# Designing an antibody against a BLUF domain-containing protein

A tyrosine near the end of a helix is the landmark of this site, and both chains of the starting antibody Fv close around it. The target is a BLUF domain-containing protein from Gammaproteobacteria, possibly just one domain of it. All structures here are computed, so every effect on binding is a prediction, not a measurement.

Target sequence: MDNTQRFCSILRKRSSEHAEAMSRLTGLSGMMVSVLRQELDSMVRVIFLLSESDLSERERLIQQTLNGEVWTVLTVNGKNKKVTDREMVELSNQLQGWTLSVYKFGCAFIHFSAFHDYSDSNPFESLSTDEKTDILSHLRYYHGGPHTDNPSFPDLASFFPRVFEKIAGNLECYIKNLEERKINSEA

Starting Fv: VH: QVQLLESGGKLVKPGGSLRLSCAASGFTFSDYFMIWIRQAPGKGLEWISYINHEESYAIYADSLMGRFTISRDNAKNSLYLQMNSLRTEDTAVYYCARKGDPFNPALRNLDDYMHWGQGTLVTVSS VL: DIVMTQSPLSLPVTPGEPASISCRSSQSLSKSSFYSSVEWYLQKPGQSPQLLIYLVSNRASGVPDRFSGSGSGTDFTLKISRVEAEDAGVYYCMQDDYGRYTFGGGTKVEIK

In silico complex, binder last:
């Protein structure tokens, strides 16, 4: 099994564990958000790898993950620099519209998942108008609700398993592209 | 291989009703969003309605004023448009279209991200 | 609803020359919504429309590389670097706002 196959196997195993956790966490909305966020993080990382047209560099990043290391890239001055989650997302902003759209999708859910302190009465109310609109539009478009513009957190949470299933399905397709050594660029 | 075949277009008097059908084949119908678009003779394209793959969300152009209803039957691979209170300005070729989800990579492997039927003519005239 | 305003309405072009079609939205399409995107279609005489560009700048499968899309905010452009006879027809822009679509009025490209 080569390193790419091993990496993809690990991602699939993690995604399967997240799927099982999601099914067992009914009524535990905060934990469901945490699982959702971990699945989104996997998807963003695979999309980042697919945006790397140099397959040898892609393999190097994969090896770093398999070694338990953070990703590093060379600066224009030839020095190694750690890749942060923000830089990973910012580097993908130059990609064609499909990756920008996935980034905006991920940002909406990252904002949504940032409410780990469940002592807040309704974390949705603390979001900006644009963020609320984007989250509600996504839920209505794919899942048929909620019908109000200021839903309770439990109402929003009722959609988390469906949102997870959609993200996990997309991730599996991206994993397949990674195994096939595809370069996700548009000529 | 992908085929969308509209049917039901005919001459109808103002105030009448008509049901259009769109038969789908060559793809997994339940994976796709579906839309109706019309084009009046000599005019541009006008979106009419959209329905998601689960039939849990449907929206309509405001100009329809509640006169049209989109529906789908995933077991029969069929899309429908129920048109009521028809007016002469509803005269058009009606297209059904399959719309891929750009955020589902499996659907982006198809030759045609968006595929149109050939259309069916509805004429509303006295 | 978002209104898409297309220009020019008619564009006569000599074969081999470039062509440019503009589309302007009534409100910005650079919100964080992933369904606020611009698509371009070509309708040849007697045919159904066909997709050329999706998500502002991605060419659909089988579309020649002489077609390119660009833009952001309210201003979007379709360019044909070197027009060929087969490119004649009516071009439409469209925006997709979470399943609510609006088309531009169309641009008729005629080969001289």
């Amino acid at each position: 099994m080569d390193n790419t196959q091993r990496f993809c196997s690990i991602l699939r195993k993690r995604s399967s564990e997240h799927a099982e956790a999601m099914s067992r966490l009914t009524g535990l909305s905060g934990m469901m958000v945490s699982v959702l966020r971990q699945e989104l993080d996997s998807m963003v990382r695979v999309i980042f790898l697919l945006s790397e047209s140099d397959l040898s560099e892609r393999e190097r990043l994969i090896q770093q993950t398999l070694n338990g290391e953070v990703w590093t890239v060379l600066t224009v001055n030839g020095k190694n620099k750690k890749v942060t989650d923000r830089e990973m997302v910012e580097l993908s902003n130059q990609l064609q519209g499909w990756t920008l759209s996935v980034y905006k999708f991920g940002c909406a859910f990252i904002h949504f998942s940032a409410f780990h302190d469940y002592s807040d009465s309704n974390p949705f109310e603390s979001l900006s108008t644009d963020e609320k609109t984007d989250i509600l539009s996504h839920l209505r478009y794919y899942h048929g609700g909620p019908h109000t513009d200021n839903p309770s957190f439990p109402d929003l949470a009722s959609f988390f398993p469906r949102v997870f299933e959609k993200i996990a399905g997309n991730l599996e397709c991206y994993i397949k592209n990674l195994e096939e050594r595809k370069i996700n660029s548009e000529a | 291989q992908v085929q969308l075949l509209e049917s039901g277009g005919k001459l109808v008097k103002p105030g009448g009703s008509l049901r259009l059908s769109c038969a789908a084949s060559g793809f997994t119908f339940s994976d796709y969003f579906m839309i109706w678009i019309r084009q009046a003779p000599g005019k541009g394209l006008e979106w009419i309605s959209y329905i998601n793959h689960e039939e849990s969300y449907a929206i309509y152009a405001d100009s329809l004023m509640g006169r049209f209803t989109i529906s789908r039957d995933n077991a029969k691979n069929s899309l429908y448009l129920q048109m009521n209170s028809l007016r002469t300005e509803d005269t058009a070729v009606y297209y059904c279209a399959r719309k891929g989800d750009p955020f589902n990579p499996a659907l982006r492997n198809l030759d045609d991200y968006m595929h149109w039927g050939q259309g069916t003519l509805v004429t509303v005239s006295s | 609803d978002i209104v898409m305003t297309q220009s020019p309405l008619s564009l006569p072009v000599t074969p081999g020359e470039p062509a440019s079609i503009s589309c302007r939205s009534s409100q910005s399409l650079s919100k964080s919504s992933f369904y606020s995107s611009v698509e371009w279609y070509l309708q040849k005489p007697g045919q159904s429309p066909q997709l050329l560009i999706y998500l502002v700048s991605n060419r659909a499968s089988g579309v020649p590389d002489r077609f390119s899309g660009s833009g952001s905010g309210t201003d979007f452009t379709l360019k044909i670097s070197r027009v060929e006879a087969e490119d004649a027809g009516v071009y439409y822009c469209m925006q997709d706002d979470y399943g609510r679509y609006t088309f531009g009025g169309g641009t008729k490209v005629e080969i001289k």

Numbering runs sequentially along each chain, without an antibody scheme. Binder residues are labelled heavy or light, and the parent is the best design so far.

The landmark is target Tyr141, met by heavy Phe33, Tyr50 and Tyr57 and by light Tyr35 and Tyr98. Next door, target Tyr142 hydrogen-bonds with heavy Asp101 and light Tyr35. Heavy Pro105 rests against another target helix, at Asn170, Cys173 and Tyr174.

## Heavy Phe33→Asp and light Asn58→Thr

Heavy Phe33→Asp with light Asn58→Thr is computed to weaken binding. In the parent, heavy Phe33 in CDR-H1 lies against target Tyr141 and Tyr142, while light Asn58 in CDR-L2 has no consistent contact. The variant cannot be placed reliably, so its contacts are unknown. Putting a small charged group where a ring meets aromatic partners is the likelier problem, though the mutations are not tested separately.

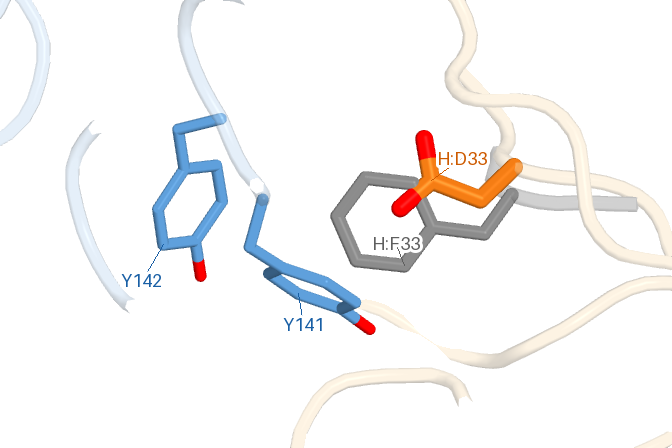
Heavy Phe33→Asp, laid onto the parent's pose beside target Tyr141 and Tyr142, with the old side chain gray, the new one orange and target residues blue. Here and below, any dashes link polar atoms that lie close in one sampled model; the text goes by what most predictions agree on, which may be fewer bonds.

## Heavy Glu55→Thr

Built into the parent, heavy Glu55→Thr tightens predicted binding. Neither side chain holds a contact with the target from this CDR-H2 position, so the contacts do not explain the gain. Removing a negative charge may help indirectly. This design becomes the parent.

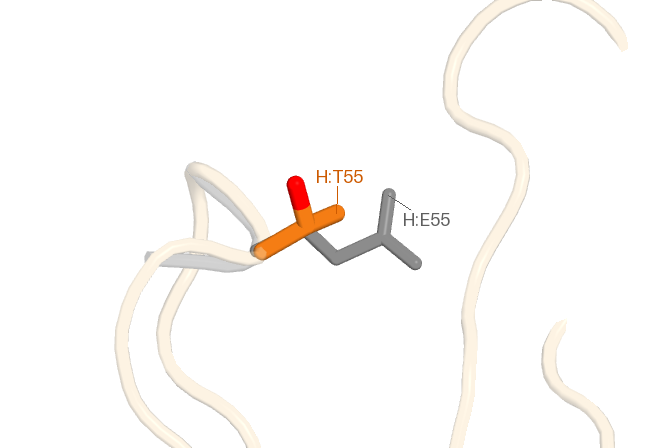
Heavy Glu55→Thr, with no target residue close enough to draw.

## Heavy Lys99→Arg

Heavy Lys99→Arg is expected to leave the antibody binding about as tightly as before. The swap keeps a positive charge at the base of CDR-H3, and neither residue engages the target in these models. The parent keeps its lysine.

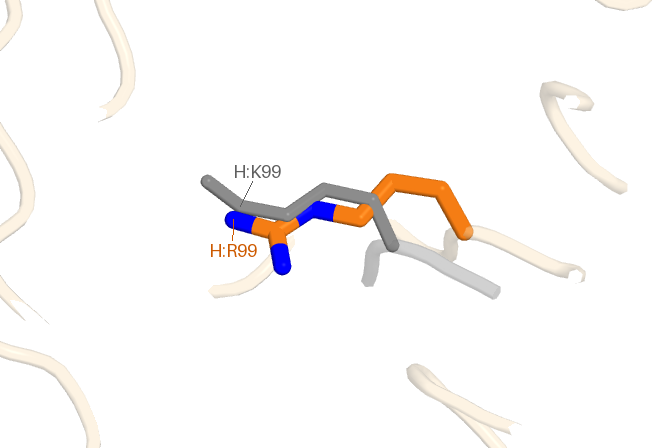
Heavy Lys99→Arg, with no target residue in range.

## Heavy Asn52→His, Asn104→Asp and Pro105→Val

With heavy Asn52→His, Asn104→Asp and Pro105→Val together, predicted affinity goes up. In CDR-H2, heavy Asn52 only grazes target Tyr141, Tyr142 and Gly144. The larger histidine hydrogen-bonds to the target's Tyr142 backbone and settles against His143 and Gly144.

In CDR-H3, heavy Asn104 merely brushes target Asn170, whereas aspartate forms a salt bridge with target Lys166, which heavy Asp101 gives up. Heavy Val105 keeps the proline's contacts with target Asn170, Cys173 and Tyr174 and adds a hydrogen bond from its backbone to Asn170. Valine has the backbone NH that proline lacks, which may allow this.

The pose also shifts: heavy Thr55 reaches target Gly144, the heavy Phe103 backbone bonds to target Trp98, and light Phe34 meets target Asp134. No single mutation can take the credit, and all three pass into the new parent.

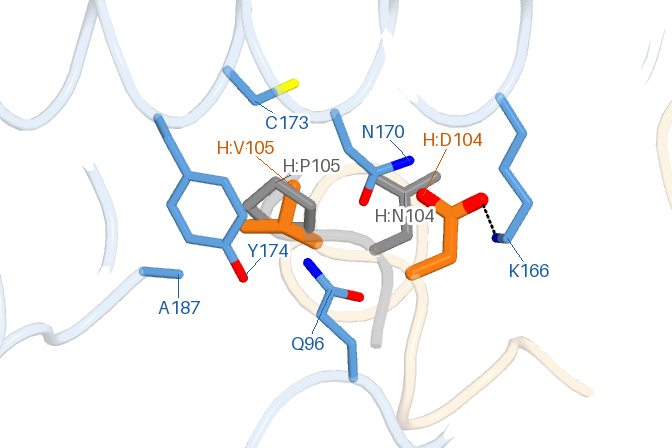
Heavy Pro105→Val and Asn104→Asp near target Lys166, Asn170, Cys173 and Tyr174.

## Heavy Ser56→Gly

According to the prediction, the heavy Ser56→Gly variant binds much like the parent. This CDR-H2 position stays clear of the target with or without a side chain, so there seems little to lose. Serine stays.

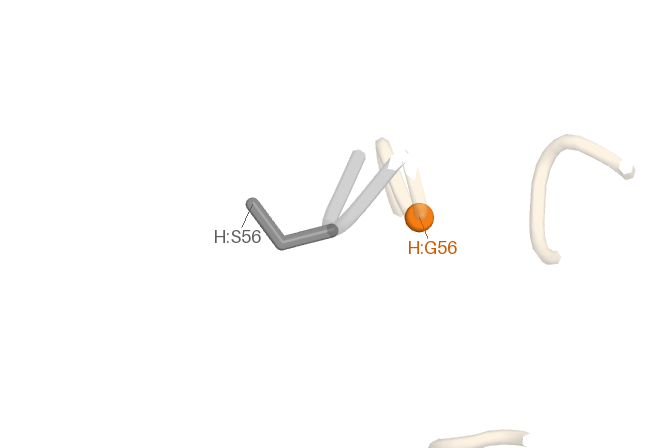
Heavy Ser56→Gly, with no target residue near enough to show.

## Heavy Tyr50→Phe, light Ser33→Thr and light Tyr98→Glu

For heavy Tyr50→Phe, light Ser33→Thr and light Tyr98→Glu, the computed result is weaker binding. Heavy Phe50 in CDR-H2 still lies against target Tyr141 but, lacking the hydroxyl, loses the hydrogen bond to its backbone. Light Ser33 in CDR-L1 has no firm contact in this parent, and threonine only skims target Gly97.

Light Tyr98 in CDR-L3 hydrogen-bonds to target Asp134 and covers Ser137, His138 and Tyr141. Glutamate bonds to target Ser137 instead and keeps Tyr141, but loses Asp134 and His138. A carboxylate is a poor partner for an aspartate, although either tyrosine replacement could account for the drop. The parent stands.

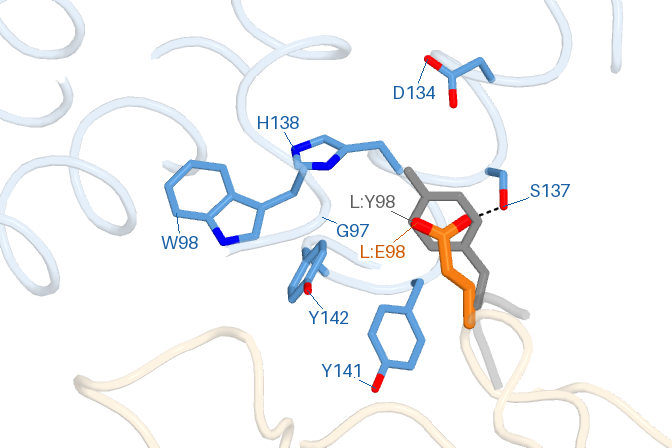
Light Tyr98→Glu among target Asp134, Ser137, His138 and Tyr141.

## Heavy His53→Asn and light Leu29→Pro

Introducing heavy His53→Asn and light Leu29→Pro tightens modelled binding. Neither position, in CDR-H2 and CDR-L1 respectively, maintains a target contact before or after. Elsewhere, heavy Lys99 now lies against target Tyr141 and hydrogen-bonds to it. The effect looks indirect, perhaps through loop shape, and cannot be assigned to either mutation. Both are carried forward.

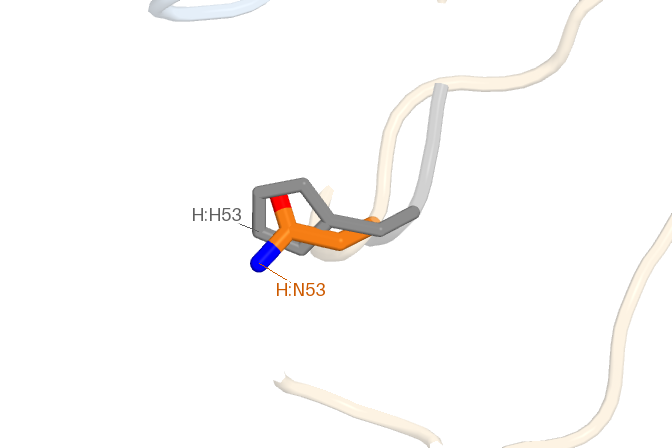
Heavy His53→Asn, with no target residue within drawing distance.

## Heavy Tyr57→Gln and light Ser33→Asp

Heavy Tyr57→Gln with light Ser33→Asp is predicted to leave the antibody binding far less tightly. Heavy Tyr57 in CDR-H2 spans target Arg140, Gly144 and His147. Glutamine loses Arg140 while gaining hydrogen bonds to target His147 and the Gly145 backbone. Light Ser33 grazes target Asp134, but aspartate makes no lasting contact, possibly because like charges repel.

New contacts appear along target Gln94, Leu95 and Gly97, while heavy Lys99 and Asp101 lose their hydrogen bonds to target Tyr141. The added bonds evidently do not compensate, and neither mutation is kept.

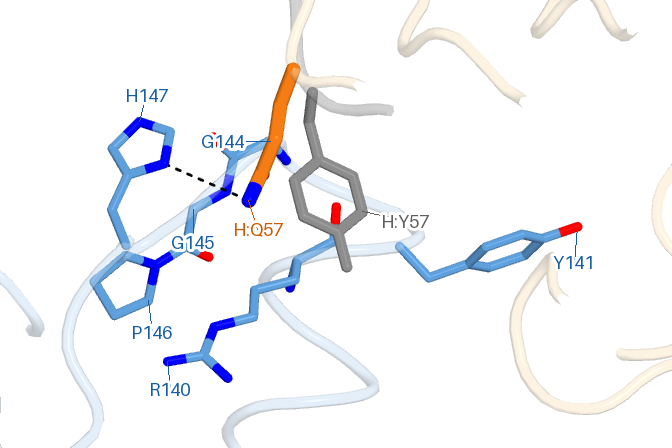
Heavy Tyr57→Gln beside target Arg140, Gly144, Gly145 and His147.

## Light Lys31→Asp and Phe34→Gly

Under light Lys31→Asp and Phe34→Gly, both in CDR-L1, predicted affinity falls steeply. Light residue 31 stays off the target despite the charge reversal. Light Phe34 rests against target Asp134, whereas glycine loses that contact and only brushes target Asn93.

Heavy Asp101 regains target Lys166, and contacts form at target Leu95 and Gly97, but heavy Lys99 and Asp101 again release target Tyr141. The missing ring and the added negative charge could both contribute. The parent is unchanged.

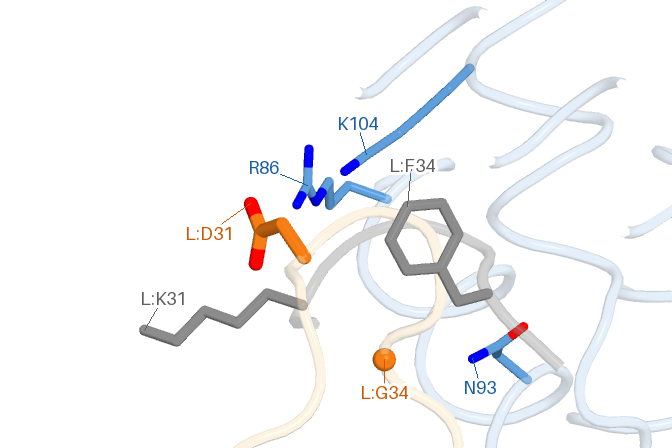
Light Phe34→Gly and Lys31→Asp near target Arg86, Asn93 and Lys104, with the parent laid onto the new pose.

## Heavy Pro102→Ala, heavy Asp111→Gly and light Phe34→Gly

The variant with heavy Pro102→Ala, heavy Asp111→Gly and light Phe34→Gly is predicted to bind worse than the parent. Neither heavy residue, both in CDR-H3, has a stable target contact to begin with. Afterwards, heavy Ala102 just reaches target Lys166 and heavy Gly111 remains clear. Light Gly34 gives up target Asp134, and the hold of heavy Lys99 and Asp101 on target Tyr141 disappears. All three mutations could loosen the loops, and none is retained.

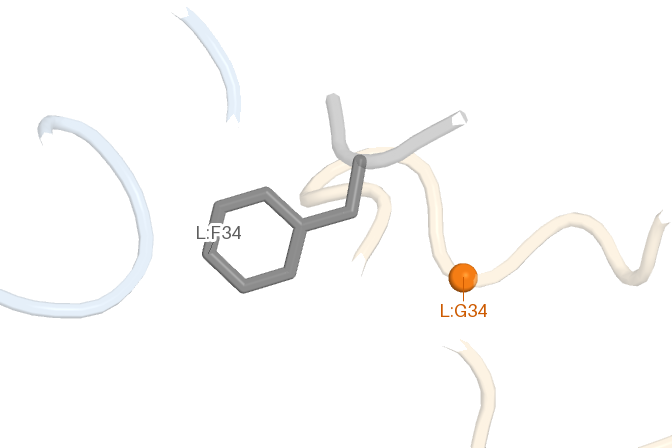
Light Phe34→Gly, with the parent laid onto the new pose and no target residue close enough to draw.

## Heavy Leu107→Arg

Computed binding is essentially unaltered by heavy Leu107→Arg. Neither residue consistently meets the target from this part of CDR-H3, which probably explains why so different a side chain is tolerated. Heavy Asp104 nestles against target Lys166 without evident benefit, and leucine stays.

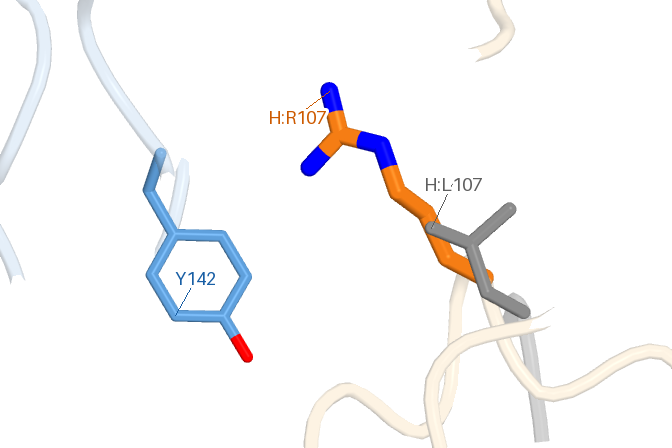
Heavy Leu107→Arg with target Tyr142.

## Light Phe34→Gly

Made alone in the parent, light Phe34→Gly loosens predicted binding. The contact with target Asp134 goes, light Tyr35 picks up target Gln94, and heavy Lys99 and Asp101 let go of target Tyr141. This mutation is therefore enough to disturb the other chain's contacts. The ring may brace the antibody's orientation, or glycine may make CDR-L1 too flexible. Phenylalanine stays.

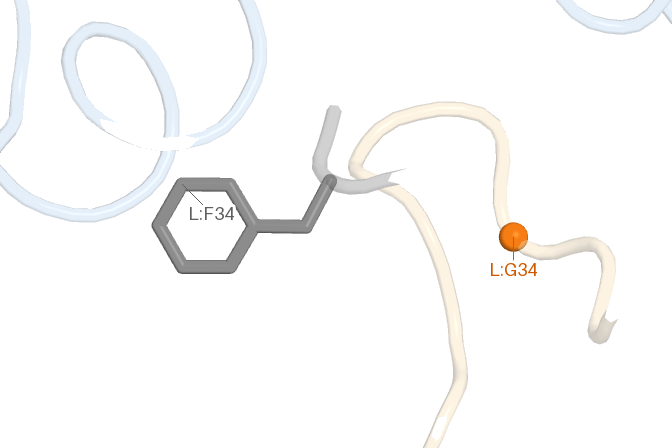
Light Phe34→Gly, with the parent superposed on the new pose and no target residue in range.

## Heavy Pro102→Ala

By itself, heavy Pro102→Ala is expected to leave the antibody binding far less tightly. The proline has no regular target contact, and alanine only grazes target Lys166, yet the pose moves. Light Leu55 meets target Gln96, light Asn58 bonds to the target's Gln94 backbone, and heavy Lys99 and Asp101 lose target Tyr141.

Proline restricts the backbone and plausibly holds CDR-H3 in shape, so it stays. The earlier triple mutant containing this change suffers less, so the effects do not simply add.

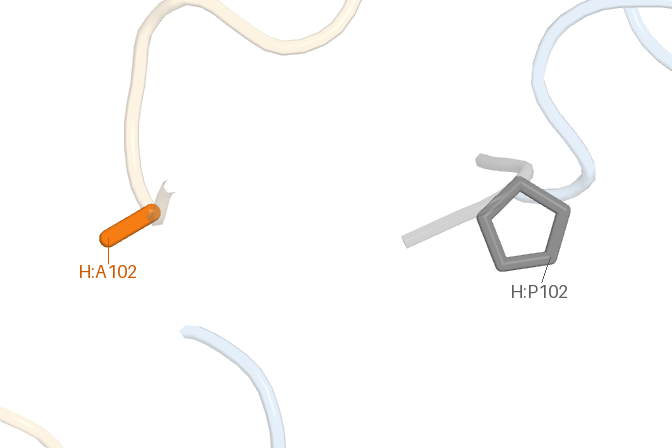
Heavy Pro102→Ala, with the parent laid onto the new pose and no target residue near enough to show.

## Heavy Ser56→Gly and light Phe34→Gly

With heavy Ser56→Gly and light Phe34→Gly combined, modelled affinity goes down. Heavy residue 56 remains away from the target, while light Gly34 trades target Asp134 for a glancing touch on Asn93. The light Ser33 backbone bonds to target Asn93 and light Tyr98 reaches target Tyr142, but heavy Lys99 and Asp101 again lose target Tyr141. The single mutants point to light Phe34→Gly as the cause, and the parent stands.

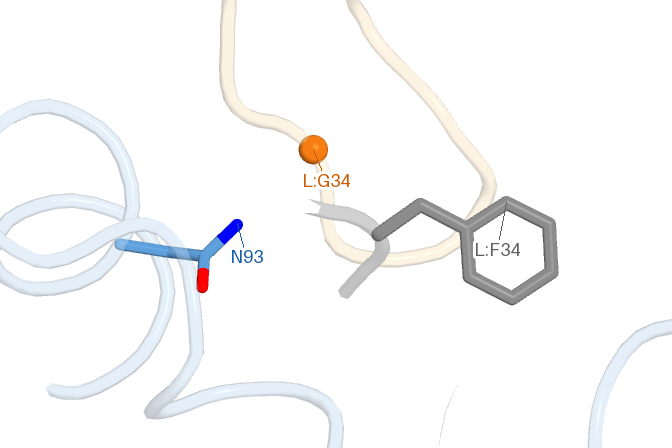
Light Phe34→Gly near target Asn93, with the parent laid onto the new pose.

## The final design

The best design carries heavy Asn52→His, His53→Asn, Glu55→Thr, Asn104→Asp and Pro105→Val, plus light Leu29→Pro. It is predicted to bind far better than the starting Fv, with moderate confidence in the modelled interface.

Final Fv: VH: QVQLLESGGKLVKPGGSLRLSCAASGFTFSDYFMIWIRQAPGKGLEWISYIHNETSYAIYADSLMGRFTISRDNAKNSLYLQMNSLRTEDTAVYYCARKGDPFDVALRNLDDYMHWGQGTLVTVSS VL: DIVMTQSPLSLPVTPGEPASISCRSSQSPSKSSFYSSVEWYLQKPGQSPQLLIYLVSNRASGVPDRFSGSGSGTDFTLKISRVEAEDAGVYYCMQDDYGRYTFGGGTKVEIK

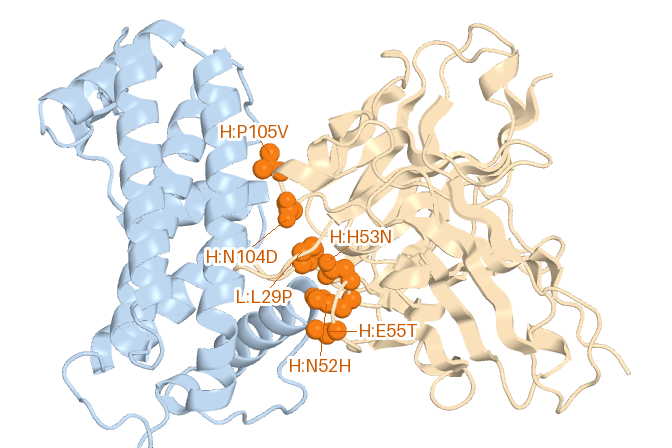
The final complex, with the target pale blue, the binder pale orange and side chains that differ from the start as orange spheres.

## What this target wants

The predictions favor aromatic rings around target Tyr141 and Tyr142, supplied by heavy Phe33 and Tyr50 and light Tyr35 and Tyr98. They also favor hydrogen bonds from heavy Lys99 and Asp101 to target Tyr141, which vanish in every weaker variant of the final design.

Around that center, the favored arrangement puts heavy His52, Thr55 and Tyr57 against the target's Gly144 loop, and heavy Phe103 along target Leu95 to Trp98. An acid at heavy 104 pairs with target Lys166, and a compact hydrophobic residue with a backbone NH at heavy 105 suits target Asn170, Cys173 and Tyr174. Most of these preferences rest on modelled contacts or grouped mutations.

Single mutations make the clearest case for threonine over glutamate at heavy 55, and for keeping light Phe34 and heavy Pro102. Heavy 56 and 107 tolerate the changes tried. The models disfavor exchanging interface rings for glycine or polar side chains and, less certainly, placing acids near target Asp134. New contacts around target Asn93 to Gly97 do not appear to repay a looser grip on Tyr141.